# Tuning a nanobody against an archaeal Pcc1-like subunit

The target was an archaeal Pcc1-like subunit of KEOPS, a complex involved in tRNA modification. Its binding site combined a strand, the loop following it and a neighboring helical surface.

Target sequence: MAGALEANSTIELTFRNFETARIVHDSLKPEELLPKGTRVEVKINLRKNNLSLDINAKDTAALRATINSFLRWVAVARDMTKV

Starting nanobody (VHH): QVQLQESGGGLVQAGGSLRLSCAASGGTSSLNVMAWFRQAPGKAREFAAGILLASGDTDYEDSVKGRFTISRDNAKNTMYLQMNSLKPEDTAVYYCAAASVINVDDWTPPSDYAYWGKGTQVTVSS

Predicted complex (target, then binder):
Amino acid sequence: MAGALEANSTIELTFRNFETARIVHDSLKPEELLPKGTRVEVKINLRKNNLSLDINAKDTAALRATINSFLRWVAVARDMTKV
Amino acid sequence: QVQLQESGGGLVQAGGSLRLSCAASGGTSSLNVMAWFRQAPGKAREFAAGILLASGDTDYEDSVKGRFTISRDNAKNTMYLQMNSLKPEDTAVYYCAAASVINVDDWTPPSDYAYWGKGTQVTVSS
């Protein structure tokens, strides 16, 4: 059933330092392997203090839902880096 | 090319309300966060409210929480600031700002915003 991926977005996040960005990246990296039946592809890239999420989805509703889910996970992962 | 234009400012009595609008045009598909900043006479430009365009998550400066509401109409590329229970201390030039990069730790530094409107004056009389 793989349909065409017709909506995309790049979300760029900056963090206070590289260590925080790396920890968040490592926490989210397994989520690039989305469950089968999902109409979304996500690439997660780390450079210095920046994390880039390249999201391709079947439609804008799926894109928006995916962005919301990942931003929530970023917030959770970041909170876990507090010392 | 991203251009931001504020409207809705004016003179209002204390306790009154105003609704500010910020229309975005140009290459707006890359924008991920928008915010309102304000600058009172003789003071630095300071964050008032912000919104993540994809998720709708918001944040507010403590002094405006419960009185101001930021929102966006995604279909019209327009952000709004509903300002209720206005006080003389809210008198300022209000600026619309936008960015493509989200600072996860702090939305308040003006230097993180690449695009700015010209500002609209809000004056609250006692």

All structures and binding effects described here were predicted by computation, not measured in experiments. Numbering is sequential along each chain rather than by an antibody scheme, and residues belong to the nanobody unless marked as the target's.

At the start, CDR3 lay along the target strand, with I102 and V104 making backbone-to-backbone hydrogen bonds to it. D105 formed salt bridges with target R16 and R78, while A54 and S55 in CDR2 met the helix. Each trial mutated the best design so far, called the incumbent.

## Trial 1: V101T

The V101T variant, set against the starting design, was predicted to be a roughly equivalent binder. Threonine kept this CDR3 position's packing against target E12 and T14 and added target L13, but its hydroxyl made no hydrogen bond across the interface. Elsewhere, the S55 backbone lost its bond to target N68. The mutation was not kept.

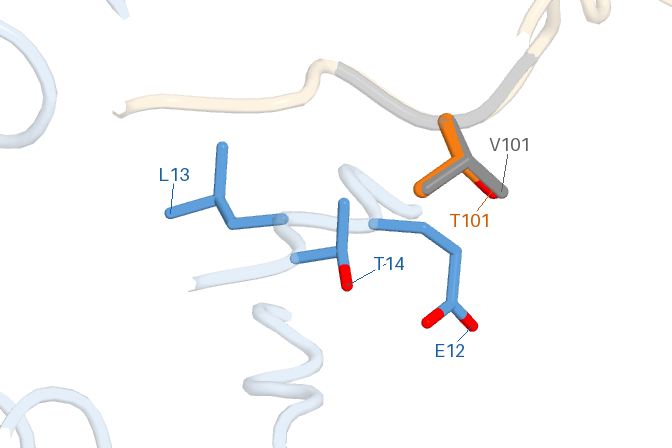
V101T, with the old side chain in gray, the new one in orange and target E12, L13 and T14 in blue. The close-ups each come from a single predicted structure, whose polar contacts are dashed; the text goes by what most predictions agree on, which may be fewer bonds.

## Trial 2: N32Q and S55N

What N32Q and S55N did to predicted binding was improve it. In CDR1, N32 had only grazed the strand, whereas the longer glutamine hydrogen-bonded to the backbone of target T10 and E12 and packed against target I11 and E12. In CDR2, N55 bonded to target N68 through its side chain, where serine had used its backbone, and also rested on target I67. Either mutation could have supplied the gain, and both entered the incumbent.

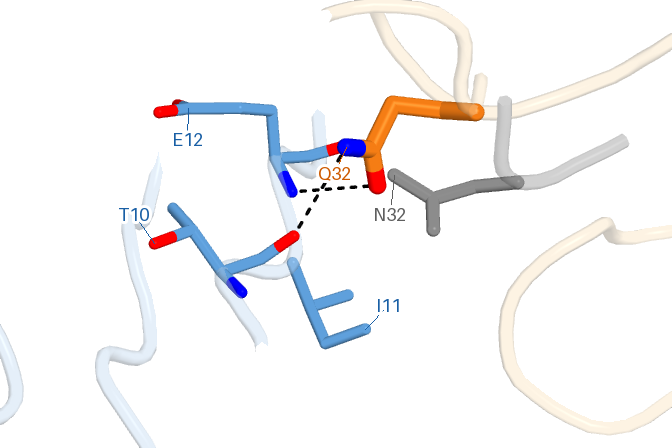
N32Q beside target T10, I11 and E12.

## Trial 3: V101T

V101T was set against the new incumbent, and its computed binding proved superior. Valine had only packed against the strand, but threonine now hydrogen-bonded to the backbone of target E12 and T14 and to the side chain of target T14. The mutations at 32 and 55 may have seated the nanobody so that the hydroxyl could find partners. T101 was carried forward.

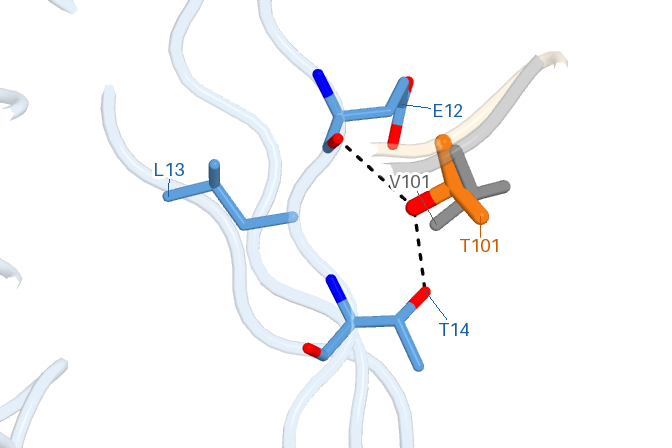
V101T beside target E12, L13 and T14.

## Trial 4: Q32L, T101V and V104I

The predicted effect of Q32L, T101V and V104I on binding was strongly unfavorable. No reliable pose emerged, so new contacts could not be read. The variant removed polar groups that had bonded to the strand and enlarged a valine lying against target L13, F15 and R78, but these effects could not be separated. The incumbent stayed.

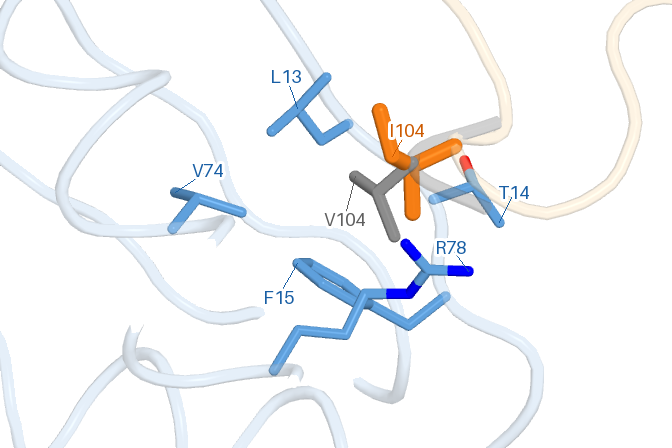
V104I among target L13, T14, F15, V74 and R78.

## Trial 5: A54G and S100D

The variant carrying A54G and S100D was a far weaker predicted binder than the incumbent, and its placement was uncertain. Glycine removed the methyl group that had touched target I67. Aspartate put a negative charge in CDR3 where serine had brushed target E12, possibly causing repulsion. Neither mutation was kept.

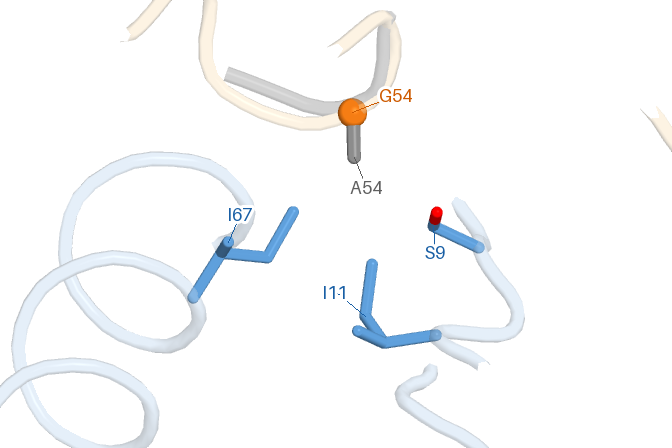
A54G laid onto the earlier design's pose, near target S9, I11 and I67.

## Trial 6: Q32L

Q32L alone sharply reduced predicted binding and was discarded. The complex could not be modelled with confidence, but leucine has no amide to replace glutamine's bonds to the backbone of target T10 and E12. This suggested that the exposed strand needed a polar partner here, for which similar bulk was no substitute.

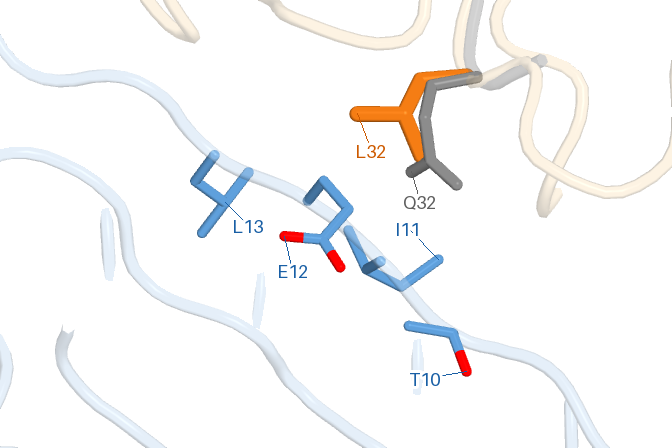
Q32L laid onto the earlier design's pose, beside target T10, I11, E12 and L13.

## Trial 7: N55T and V104I

When N55T with V104I was compared with the incumbent, its computed binding was far inferior, with no dependable pose. Threonine may have been too short to reach target N68, and isoleucine may have crowded target L13 and F15. The pair was dropped without showing which mattered more.

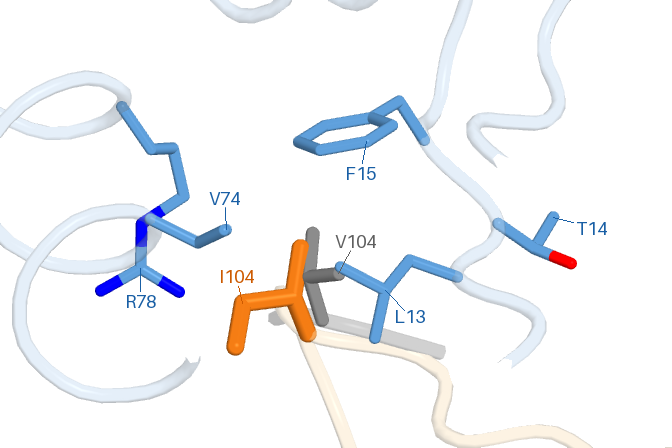
V104I with target L13, T14, F15, V74 and R78.

## Trial 8: N55V, T101V and I102V

Together, N55V, T101V and I102V had a very unfavorable effect on modelled binding and were rejected. The bound arrangement was unresolved. Valine could not reproduce the side-chain hydrogen bonds of N55 to the helix or T101 to the strand, and at 102 it shortened the side chain that had met target L13. Any of these might have contributed.

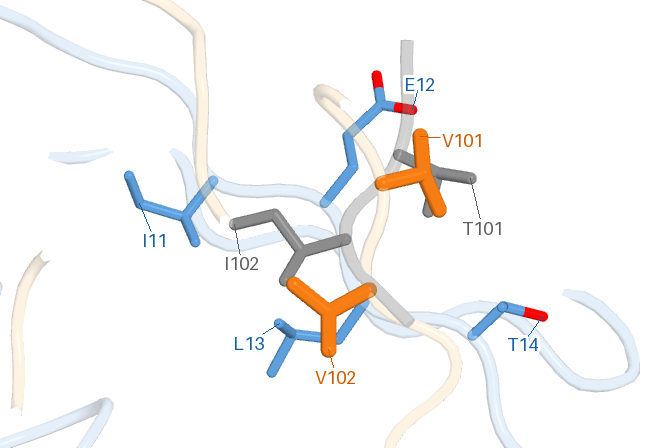
I102V and T101V along target I11, E12, L13 and T14.

## Trial 9: A99S, D106T and T108R

The variant with A99S, D106T and T108R was predicted to be a stronger binder and became the incumbent. None of these CDR3 positions touched the target consistently, before or after. V104 gained packing against target T14, while T101 lost its packing against target E12. The contacts did not explain the gain, though an indirect effect on loop shape or charge was possible.

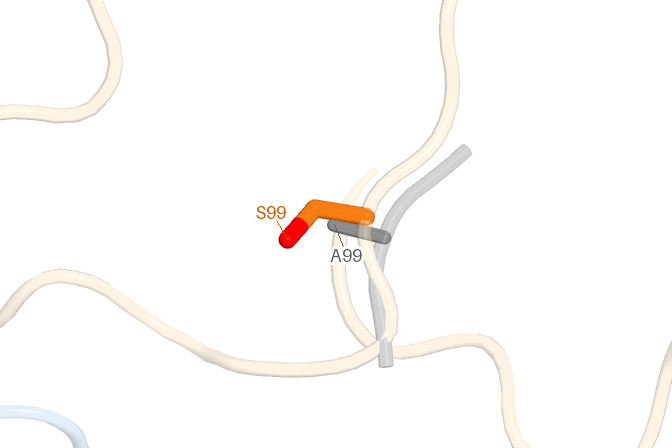
A99S, with no target residue close enough to be drawn.

## Trial 10: N55A

What N55A did to predicted binding was reduce it greatly. The hydrogen bond to target N68 disappeared, and alanine only skimmed target I67, N68 and L71. V104 also lost its packing against target R78. The asparagine amide therefore appeared to help anchor CDR2 on the helix, and N55 stayed.

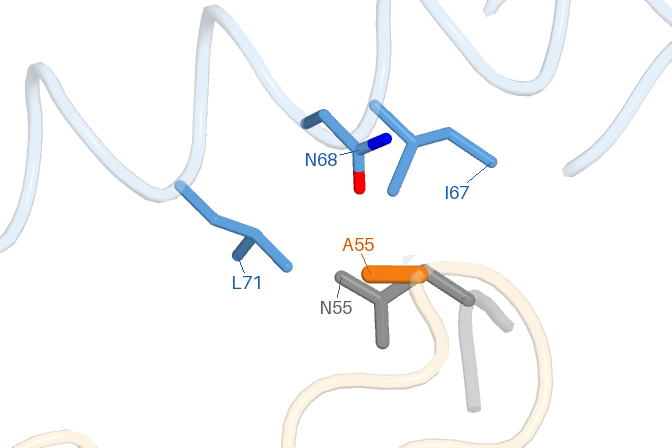
N55A facing target I67, N68 and L71.

## Trial 11: A54L, I102V and D105R

The combination of A54L, I102V and D105R was set against the incumbent, and its modelled binding was much poorer. No trustworthy pose was available. Reversing the charge at 105 replaced a salt bridge to target R16 with likely repulsion, but added bulk near target I67 or reduced packing against target L13 could also have mattered. The incumbent was unchanged.

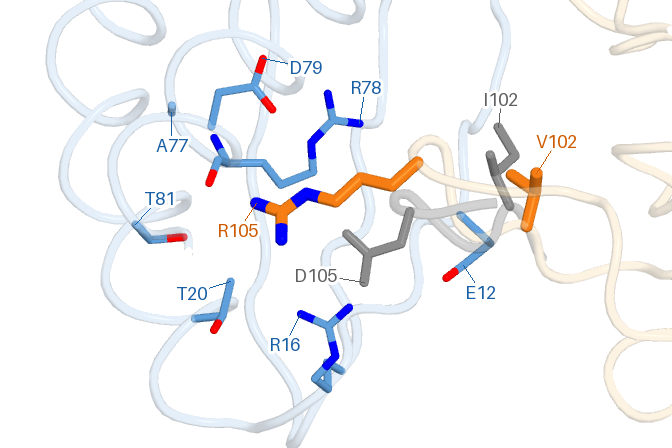
I102V and D105R laid onto the earlier design's pose, with target E12, R16, T20, A77, R78, D79 and T81.

## Trial 12: D105E

The effect of D105E on binding was computed to be unfavorable, so it was not adopted. Glutamate kept the salt bridge to target R16, added another to target K82 and packed against target R16 and R78. These richer contacts did not account for the loss, although the longer, more flexible side chain may have cost more to hold in place.

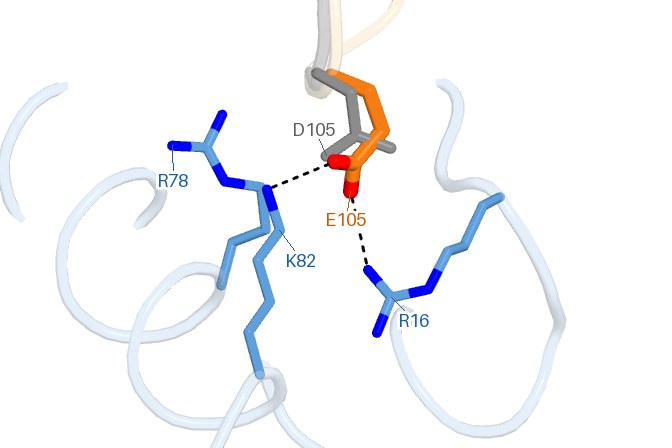
D105E near target R16, R78 and K82.

## Trial 13: Q32S and T101R

With Q32S and T101R, the nanobody was expected to bind far more weakly than the incumbent. The short serine lost glutamine's hold on the strand. Arginine formed a salt bridge with target E12 and a hydrogen bond to target N50, but gave up threonine's bonds to the target E12 backbone and target T14. The new pairings apparently could not repay those losses, and both mutations were dropped.

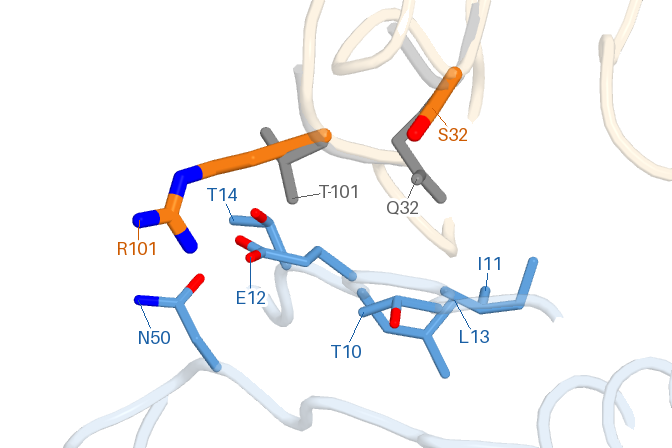
T101R and Q32S with target T10, I11, E12, L13, T14 and N50.

## Trial 14: D105N

D105N cut predicted binding steeply and was set aside. The neutral amide lost the salt bridge to target R16, instead packing against target T14 and bonding to its backbone. The pose shifted: Q32 lost its bonds to the strand, while S29 bonded to target E6 and T60, and S30 to target N8. Because asparagine is close to aspartate in shape, the negative charge probably helped to position the nanobody.

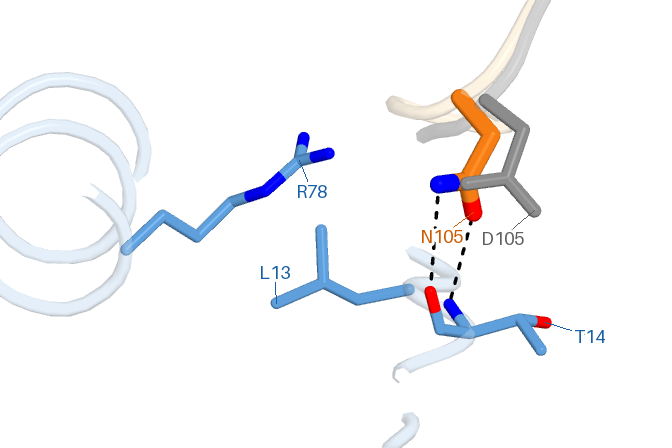
D105N, with the old binder laid onto the new pose, near target L13, T14 and R78.

## Trial 15: Q32L, A54N and S100P

Compared with the incumbent, the variant bearing Q32L, A54N and S100P showed far inferior computed binding and was not kept. Its position on the target was unclear. Q32L had already been damaging alone, so little could be learned about placing a polar asparagine by target I67 or a rigid proline in CDR3.

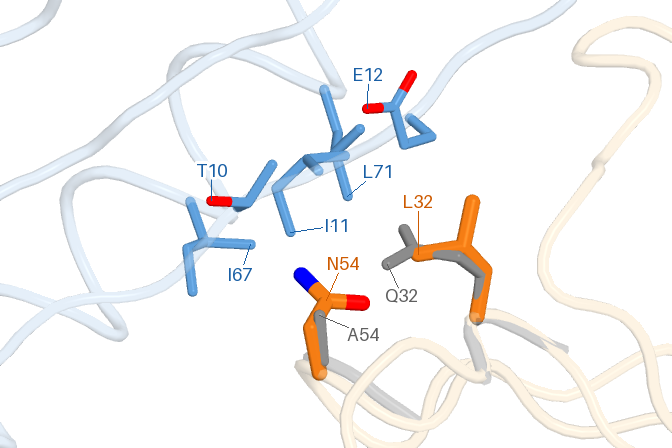
Q32L and A54N laid onto the earlier design's pose, with target T10, I11, E12, I67 and L71.

## Trial 16: V104F

The modelled effect of V104F on binding was severely unfavorable, and valine stayed. It had nestled against target L13, T14, F15 and R78 while its backbone bonded to target T14 and R78. Phenylalanine yielded no convincing complex, plausibly because its ring could not fit between strand and helix.

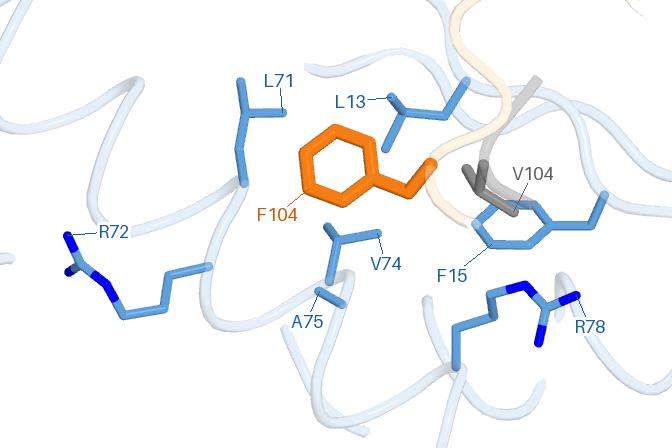
V104F among target L13, F15, L71, R72, V74, A75 and R78.

## Trial 17: V104I

The V104I variant was a much weaker predicted binder than the incumbent and was rejected. Isoleucine retained the backbone bonds and reached target V74, but no longer packed against target L13 or T14. At target E12, Q32 lost its packing and T101 traded its hydrogen bond for packing. Even one extra carbon seemed enough to disturb the fit along the strand.

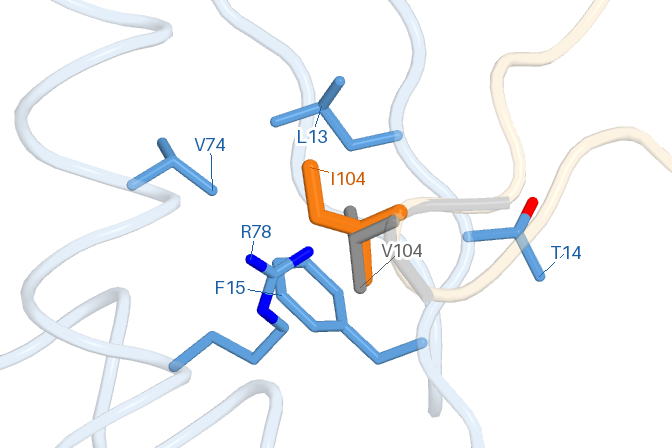
V104I beside target L13, T14, F15, V74 and R78.

## Trial 18: A54F, N55Y and T101Y

A54F, N55Y and T101Y together greatly reduced predicted binding, leaving the incumbent in place. No credible pose was found. Large rings replaced compact side chains that had touched target I67 or bonded to target N68, E12 and T14, so crowding and lost hydrogen bonds were both plausible causes.

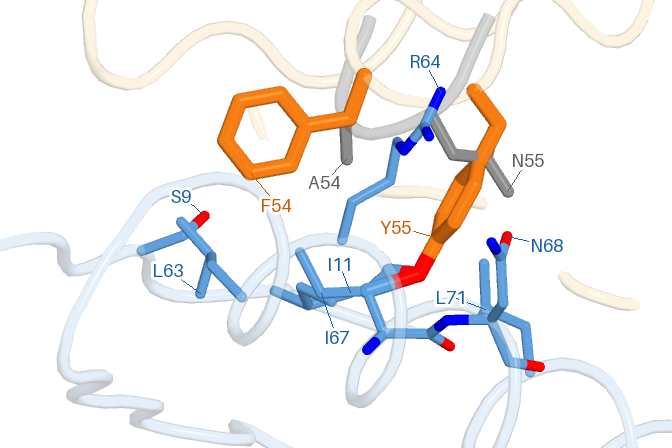
N55Y and A54F near target S9, I11, L63, R64, I67, N68 and L71.

## The final design

The best design came from trial 9 and carried N32Q, S55N, A99S, V101T, D106T and T108R. It was predicted to bind far better than the starting nanobody, with a confidently modelled interface.

Final sequence: QVQLQESGGGLVQAGGSLRLSCAASGGTSSLQVMAWFRQAPGKAREFAAGILLANGDTDYEDSVKGRFTISRDNAKNTMYLQMNSLKPEDTAVYYCAASSTINVDTWRPPSDYAYWGKGTQVTVSS

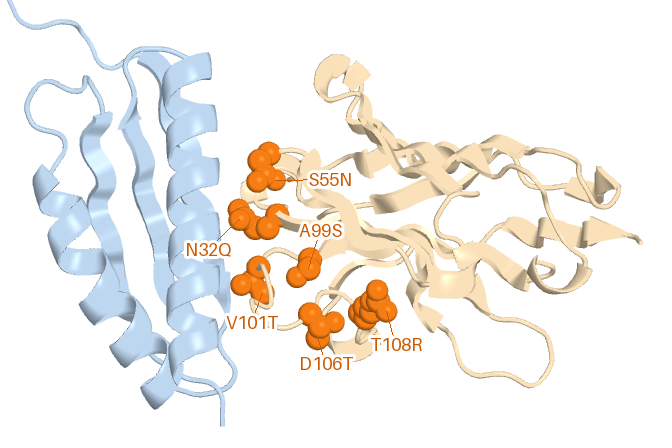
The final complex, with the target in pale blue, the binder in pale orange and side chains that differ from the start as orange spheres.

## What this target wants from a binder

The predictions favored a binder that hydrogen-bonded along the target strand from T10 to T14. I102 and V104 supplied backbone pairing, supported by a long amide at 32 and a small hydroxyl-bearing side chain at 101. That threonine helped only once Q32 and N55 were present, so a neutral mutation can be worth retesting in a new background.

Around the strand, the predictions favored a compact valine at 104, an asparagine at 55 to reach target N68, and a short, negative aspartate at 105 facing target R16. A54 and I102 packed against target I67 and L13, respectively, but neither was mutated alone, so their preferences remained uncertain.

The changes to avoid, by these predictions, were removing the amide at 32 or 55, enlarging 104, and neutralizing or lengthening 105. Extra salt bridges did not guarantee better computed binding, and preserving the fit along the strand appeared to be the safer guide.